A 79-residue minibinder for the GrpB family protein of Metabacillus mangrovi

The target is a GrpB family protein from Metabacillus mangrovi: MGEAFVKIEKYQERWPREFEAEKKALSGALKEDILSIEHIGSTSVPGLAAKPILDIAAGVTDLRAAELYIGPLKEFGYEFVHHPHFPQRRFFRRGEWGAGTHHLHLYVYQSESWNNQILFRDYLRNNSDAMREYERLKVELARKYASDRTAYTEGKGPFVEGILAKAKNVWRTML
The starting binder, and the first parent: MESRAERIFRILDEGRATPEGRSAAASLIAYVLSNGNEVYFFQDSDGYDLIEQWYEAWSDDPEGREAIRARIRAALERQ

Folding the sequences together gives this model.
């Protein structure tokens, strides 16, 4: 019962197109309760190698909306997964168990959790040296910890936190 | 008196009985191993994939349960 291998793919031009198609479908299904739908995570950063799983953030006014979304999202193949120890988000997944293709994260629009995703993405989009450093780190961790996803994830932690701290500092000085 | 690790393990074992409890157990594993830091843990969907693997290992395999216990103990020592 070992952990599955970590698989990183080179950046795929299809990822932004797949996101736009998904955003259109989600907007139609969830209507006016969604304030914003954003492509987040590594697949949202041009040129960045990533696991081929689309991360999508949907901003709402109240996370209780997730209960209303379960039915409509199920028609698109999304499953609600309850994570009670992380009350600042709600989570839906699409794809086969163990082989997900889409992850939908609900946050309160412009909450700290929402902003963290956007700032991380935008920083990497605007800082090619940081983006390449993150890519090198992920590739090296995937090689070093090929069958140890926990070690892979923990190894990324300091970099992710460091980038977010830098992104937050830039954000404060601009506003 | 029950240690923090022993309490976590008891909760994880009790959670196996129902779908709601299994979801809460998987969420607890993620919370402990991330030290509550959802930012890095859920960035790029890594944490969700780990929750699926950990939950299956905990539910279905005594060796998997022991491996998860070892990871939890190590995480608590670092906190």
């Amino acid at each position: 019962m070992g952990e599955a291998f970590v698989k990183i793919e080179k950046y795929q031009e299809r990822w932004p197109r797949e996101f736009e198609a998904e955003k259109k479908a989600l907007s139609g299904a969830l209507k006016e309760d969604i304030l914003s739908i954003e492509h987040i995570g590594s697949t949202s950063v041009p040129g960045l190698a990533a696991k081929p799983i689309l991360d999508i953030a949907a901003g709402v006014t109240d996370l209780r909306a997730a209960e209303l979304y379960i039915g409509p999202l199920k028609e698109f193949g999304y499953e609600f997964v309850h994570h009670p120890h992380f009350p600042q988000r709600r989570f839906f997944r699409r794809g086969e168990w163990g082989a997900g293709t889409h992850h939908l994260h609900l946050y309160v629009y412009q909450s700290e959790s929402w902003n963290n995703q956007i700032l991380f993405r935008d920083y990497l989009r605007n800082n090619s040296d940081a983006m390449r450093e993150y890519e090198r780190l992920k590739v090296e961790l995937a090689r070093k910890y090929a069958s140890d996803r926990t070690a892979y994830t923990e190894g990324k932690g300091p970099f992710v936190e460091g980038i977010l701290a830098k992104a937050k500092n830039v954000w404060r000085t601009m506003l | 008196m029950e240690s923090r690790a022993e309490r976590i393990f008891r909760i994880l074992d009790e959670g196996r009985a129902t779908p709601e409890g299994r979801s809460a157990a998987a969420s607890l594993i993620a919370y402990v191993l991330s030290n509550g830091n959802e930012v890095y843990f859920f960035q790029d969907s890594d944490g969700y994939d780990l929750i699926e693997q950990w939950y299956e290992a905990w539910s279905d395999d005594p060796e998997g349960r022991e491996a998860i216990r070892a990871r939890i103990r190590a995480a608590l020592e670092r906190q």

Every structure and every effect on binding described here comes from a structure prediction model's view of the interface; nothing has been measured.

1. D46->L. Binder residue D46 sits at the start of helix 4, where it forms salt bridges with target K51 and K156 and packs against target Y152. Relative to the parent, D46->L makes the predicted interaction with the target weaker, so the parent stays as it is. L46 packs on target T153 and has no modelled contact with either lysine. Binder E38 gains contact with target Q88, and the backbone of binder F42 gains a hydrogen bond to target Q117. The likely reason for the loss is charge: leucine cannot pair with two lysines.

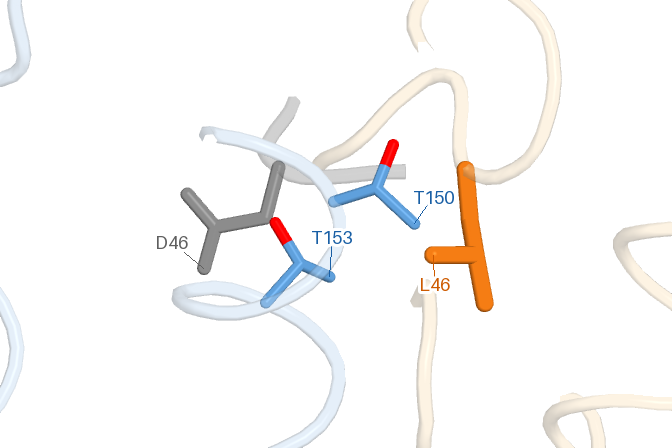
D46->L on the binder, old side chain gray and new one orange, beside target residues T150 and T153 in blue. Dashes in these pictures mark polar contacts in a single prediction; a bond that most other predictions lack is treated as absent in the text.

2. S27->I. Binder S27, in helix 2, lies against target H83, P84 and H85. Its side chain hydrogen-bonds to both the backbone and the side chain of H85. Engineered into the parent, the S27->I mutation is predicted to loosen binding to the target severely, and it is not carried forward. The model does not place I27 with any confidence, so its new contacts cannot be read. What is certain is that isoleucine's side chain cannot hydrogen-bond, so the polar link to H85 has no replacement at this position, which probably contributes to the loss.

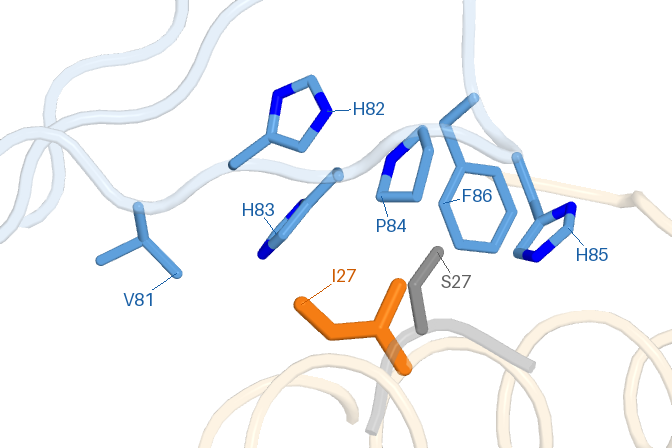
S27->I on the binder, with target residues V81, H82, H83, P84, H85 and F86.

3. Y48->P. Binder Y48 is in the first turn of helix 4. It packs on target V81, H83, F91, R93 and H103, and hydrogen-bonds to R93. What Y48->P does to predicted binding is strengthen it, by a large margin, and this variant becomes the parent. P48 keeps only F91 and H103 of those contacts. Elsewhere, binder S45 now packs on target I53, and binder E52 packs on R93 as well as pairing with it. Proline is generally tolerated in the first turn of a helix, which may be why the change is acceptable there, but the contacts do not explain so large a gain.

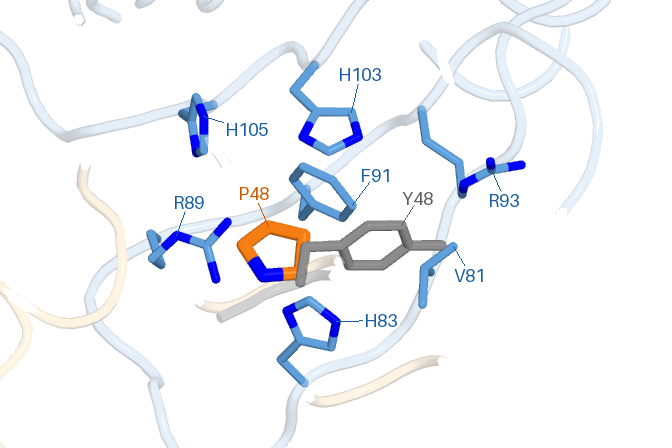
Y48->P on the binder, with target residues V81, H83, R89, F91, R93, H103 and H105.

4. N37->S. Binder N37 lies in the loop before helix 3 and hydrogen-bonds to target E161. Think of N37->S as a large predicted downgrade to binding; the parent, carrying P48, is kept. S37 only grazes target F86 and E161, and the hydrogen bond is gone. Binder Q43 picks up contacts with target N116 and Q117, but binder E38 loses F86, and binder Y40 loses T153 and V160. Serine is polar too, but shorter, so it may simply not reach E161 well enough.

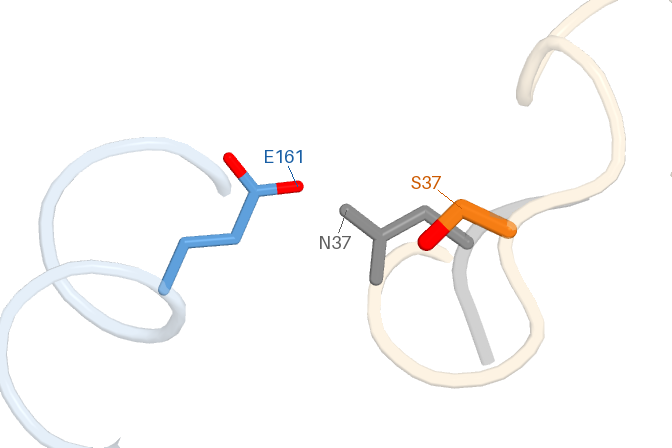
N37->S on the binder, with target residue E161.

5. S23->F. Binder S23, in helix 2, hydrogen-bonds through its side chain to the backbone of target H82 in the starting design. The S23->F variant's predicted affinity for the target is maintained, at about the parent's level, and the parent is retained. F23 gives up the hydrogen bond and packs on target V81 and W97 instead. A plausible reading is that new nonpolar and aromatic contact makes up for the lost polar one.

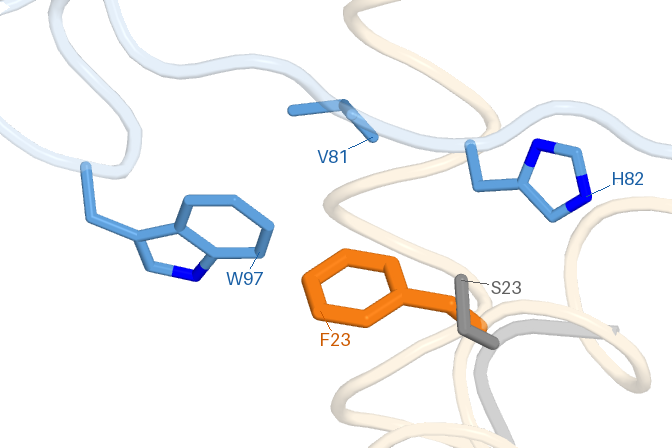
S23->F on the binder, with target residues V81, H82 and W97.

6. E52->T. Binder E52, in helix 4, forms a salt bridge with target R93, packs on R93 and W97, and hydrogen-bonds to the backbone of target G98. As a result of E52->T, much of the predicted affinity toward the target is lost, and the parent does not change. T52 still packs on W97 but has no contact with R93 or G98. Binder E56 also loses its hydrogen bond to W97, and binder Q43 its contact with V160. Threonine carries no charge to pair with the arginine, which is the likely core of the problem.

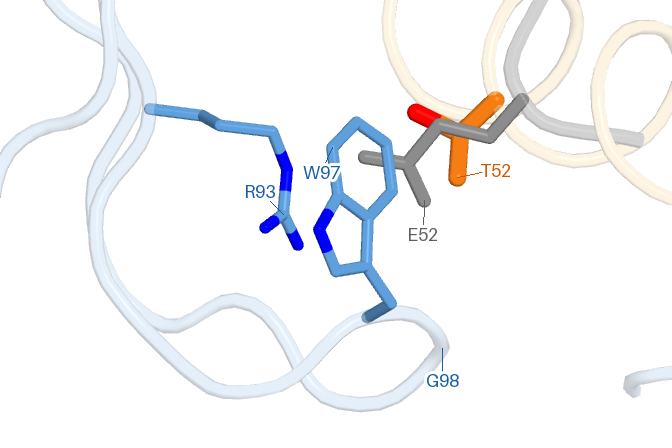
E52->T on the binder, with target residues R93, W97 and G98.

7. D44->Q. Binder D44 sits in the loop between helices 3 and 4. It forms salt bridges with target K138 and K156, hydrogen-bonds to target S42 and Y134, and lies close to target D55, a like charge. Relative to the parent, D44->Q makes the predicted interaction with the target weaker, and the parent stands. Q44 keeps a hydrogen bond and packing with K156 only. Binder S45 loses its hydrogen bond to D55, while binder R71 gains a salt bridge with target E154. Removing the negative charge ends the repulsion from D55 but also both lysine pairings, and the pairings probably matter more.

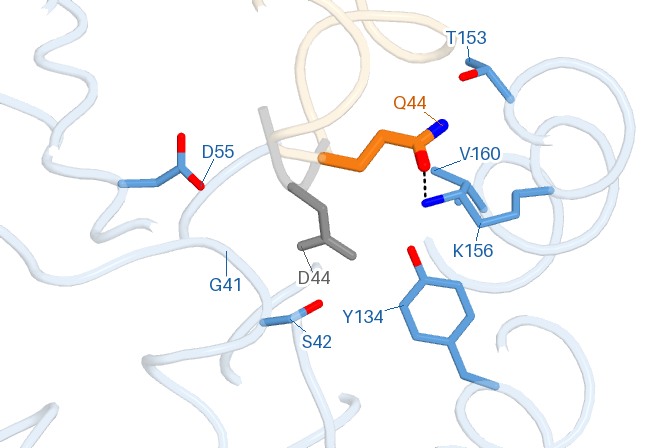
D44->Q on the binder, with target residues G41, S42, D55, Y134, T153, K156 and V160.

8. L28->K. Binder L28, in helix 2, packs on target H85, and its backbone hydrogen-bonds to the same residue. Engineered into the parent, the L28->K mutation is predicted to loosen binding to the target severely, so it is dropped. K28 keeps both contacts with H85. The changes are elsewhere: binder S27 no longer packs on H85, S45 no longer packs on H103, and Y40 trades T153 for E161. Putting a charge where a nonpolar side chain sat may be unfavorable, but the contacts do not account for the size of the drop.

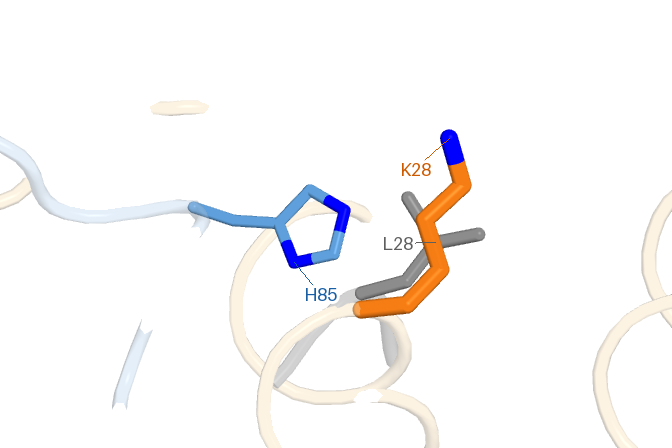
L28->K on the binder, with target residue H85.

9. E52->N. This is the same helix 4 position as in paragraph 6, with E52 again bridging to target R93, packing on R93 and W97, and bonding to the backbone of G98. What E52->N does to predicted binding is weaken it, though less drastically than threonine does, and the parent is unchanged. N52 packs on W97 alone. Binder S45 loses its contacts with target H103, and E56 its hydrogen bond to W97. Asparagine is polar but uncharged, so it too cannot form the salt bridge with R93.

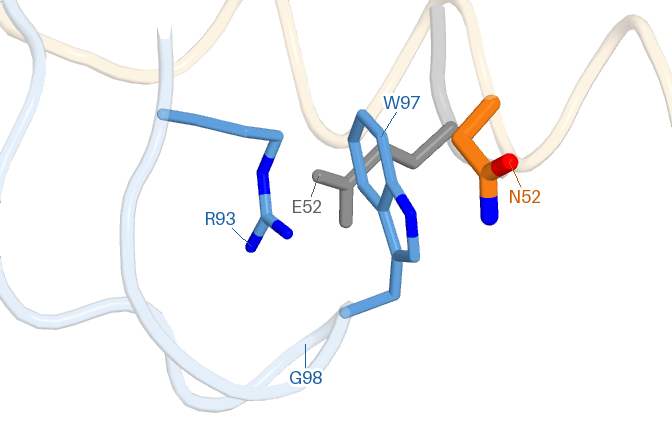
E52->N on the binder, with target residues R93, W97 and G98.

10. D46->N. Binder D46 still pairs with target K51 and K156 in the current parent, and now packs on T153. Think of D46->N as a predicted downgrade to binding; D46 is kept. N46 hydrogen-bonds to K51 and packs on K51 and Y152, but its contact with K156 is gone. Binder D44 also loses its salt bridge with target K138. Asparagine is close to aspartate in size, so the missing charge is the likeliest cause, in line with the leucine variant here.

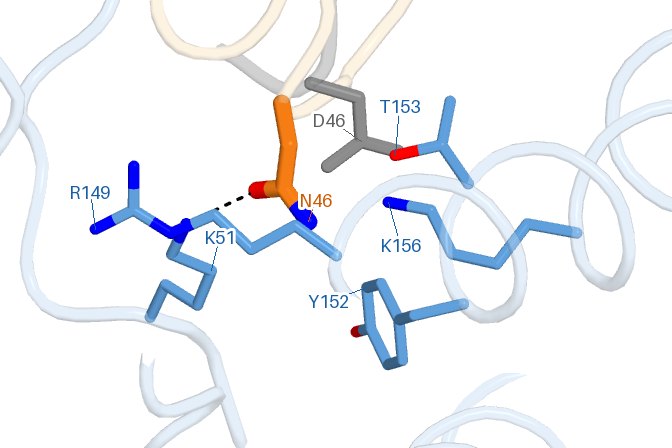
D46->N on the binder, with target residues K51, R149, Y152, T153 and K156.

11. Y40->T. Binder Y40, in helix 3, packs on target T153, G157 and V160. The Y40->T variant's predicted affinity for the target is increased, a plain gain, and it becomes the new parent, now carrying P48 and T40. T40 packs on G157, V160 and E161, giving up T153. Binder V39 loses its contact with target L164. The smaller side chain perhaps fits more easily against this helix, though the contact changes are too modest to prove it.

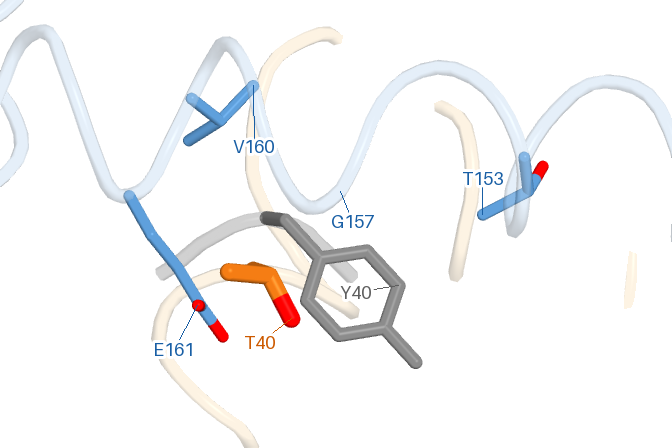
Y40->T on the binder, with target residues T153, G157, V160 and E161.

12. Y55->W. Binder Y55, in helix 4, packs on target W97. As a result of Y55->W, much of the predicted affinity toward the target is lost, and the parent holds. W55 keeps no steady contact with the target. Both side chains are aromatic, so aromaticity alone is not enough here; tryptophan's greater bulk may be what fails to fit beside W97.

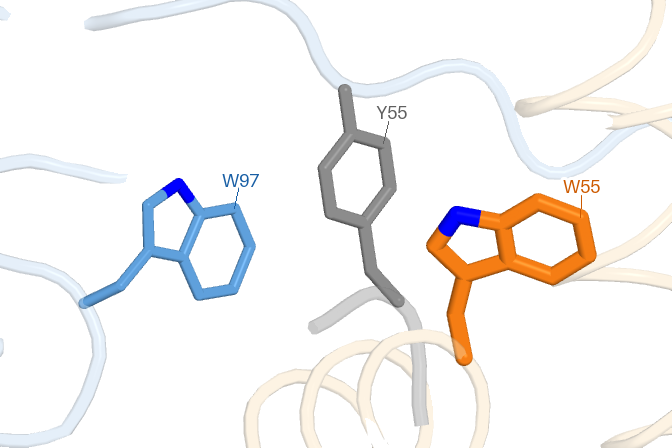
Y55->W on the binder, with target residue W97.

13. E52->W. Binder E52 still holds target R93 by charge, packs on R93 and W97, and reaches the backbone of G98. Relative to the parent, E52->W makes the predicted interaction with the target much weaker, and E52 remains. W52 packs on W97 but not R93. Binder S23 and E38 gain hydrogen bonds, to the backbone of H82 and to Q88, while T40 loses V160 and E161, and D44 loses its bridge to K138. As with threonine and asparagine, the charge that pairs with R93 is missing.

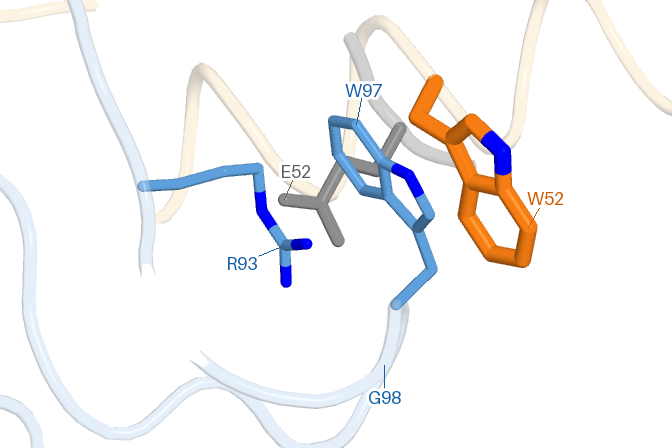
E52->W on the binder, with target residues R93, W97 and G98.

14. N37->F. Binder N37 keeps its loop hydrogen bond to target E161 in this parent. Engineered into the parent, the N37->F mutation is predicted to loosen binding to the target, so N37 is retained. F37 makes only slight contact with E161. Its side chain cannot hydrogen-bond, which probably explains the loss; why serine fares worse still is not clear from the contacts.

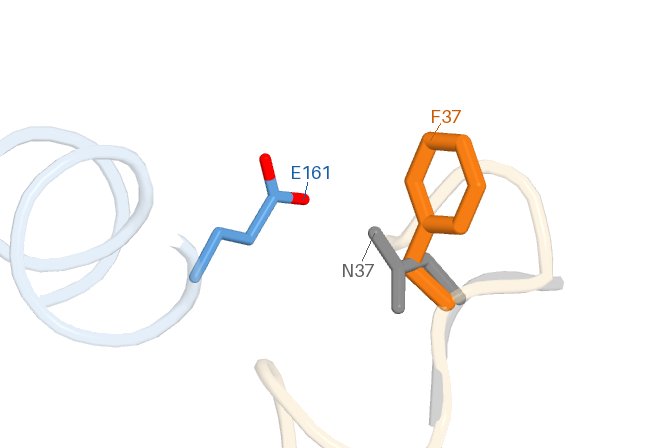
N37->F on the binder, with target residue E161.

15. D49->L. Binder D49, in helix 4, forms salt bridges with target K51 and R149 and packs on R149. What D49->L does to predicted binding is leave it about as it is, and the parent is not replaced. L49 packs on K51, I53, H103 and R149. The broader nonpolar contact may compensate for the two lost salt bridges.

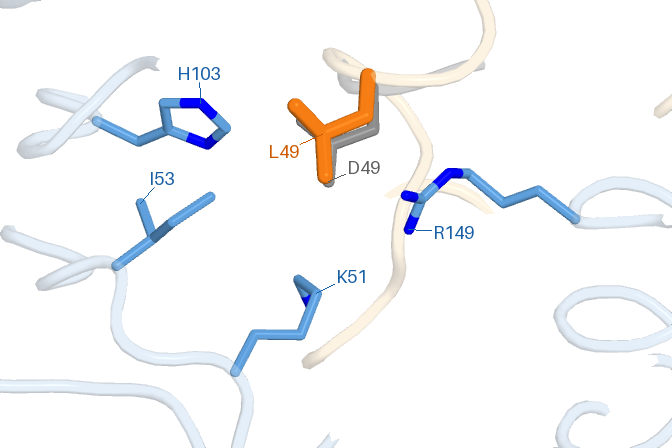
D49->L on the binder, with target residues K51, I53, H103 and R149.

16. S27->N. Binder S27 again packs on target H83, P84 and H85 and hydrogen-bonds to H85. Think of S27->N as a large predicted downgrade to binding; it is not adopted. N27 packs on H83 and P84 but loses H85 altogether. Binder L28 loses its contacts with H85 too, and Y31 loses F86. Asparagine can hydrogen-bond, so polarity alone does not rescue the site; its larger size may be the obstacle, as it may be for isoleucine.

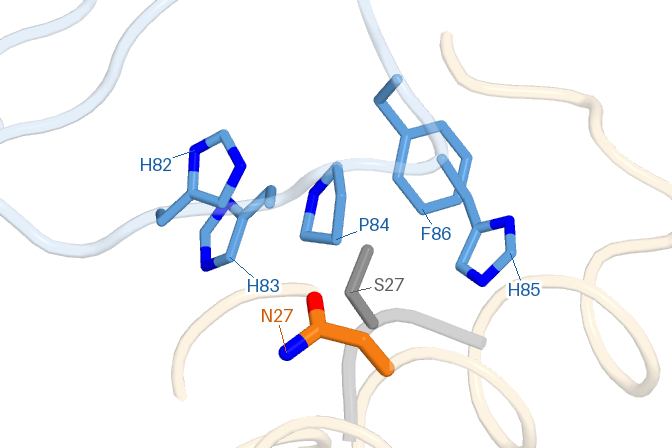
S27->N on the binder, with target residues H82, H83, P84, H85 and F86.

The best design overall is the parent left standing, which carries Y48->P and Y40->T and is predicted to bind far more strongly than the starting binder: MESRAERIFRILDEGRATPEGRSAAASLIAYVLSNGNEVTFFQDSDGPDLIEQWYEAWSDDPEGREAIRARIRAALERQ

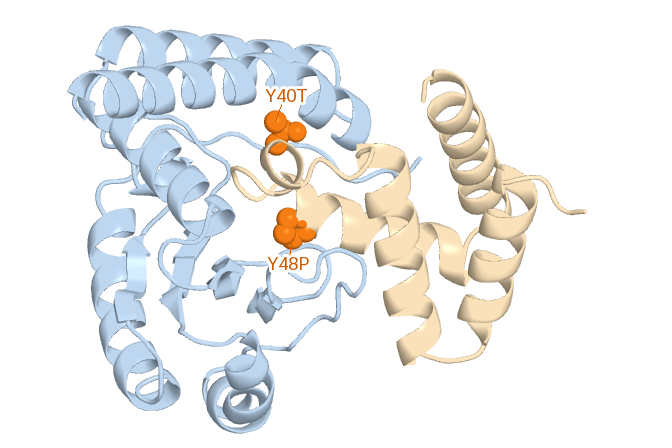
The whole final complex, target pale blue and binder pale orange, with P48 and T40 as orange spheres.

What this target wants from a binder, as far as the predictions go, is negative charge placed against its basic residues. They favor an acid at position 52 facing R93, since threonine, asparagine and tryptophan all lose there. They favor aspartate at 46 facing K51 and K156, and at 44 facing K138 and K156. Not every acid is essential: at 49, leucine does about as well as aspartate.

Around H85, the predictions favor a small side chain that can hydrogen-bond at 27, and leucine rather than lysine at 28. Position 37 calls for asparagine to hold E161; serine and phenylalanine both lose. Position 55 favors tyrosine over tryptophan beside W97, and 23 accepts either serine or phenylalanine.

The two gains come from proline at 48, which is large but poorly explained, and threonine at 40. Neither shows that proline or small residues would help elsewhere. Things to avoid are neutralizing the acids at 44, 46 and 52, enlarging residue 27, and counting contacts as a guide to strength: proline wins with fewer, and lysine at 28 loses while keeping its own.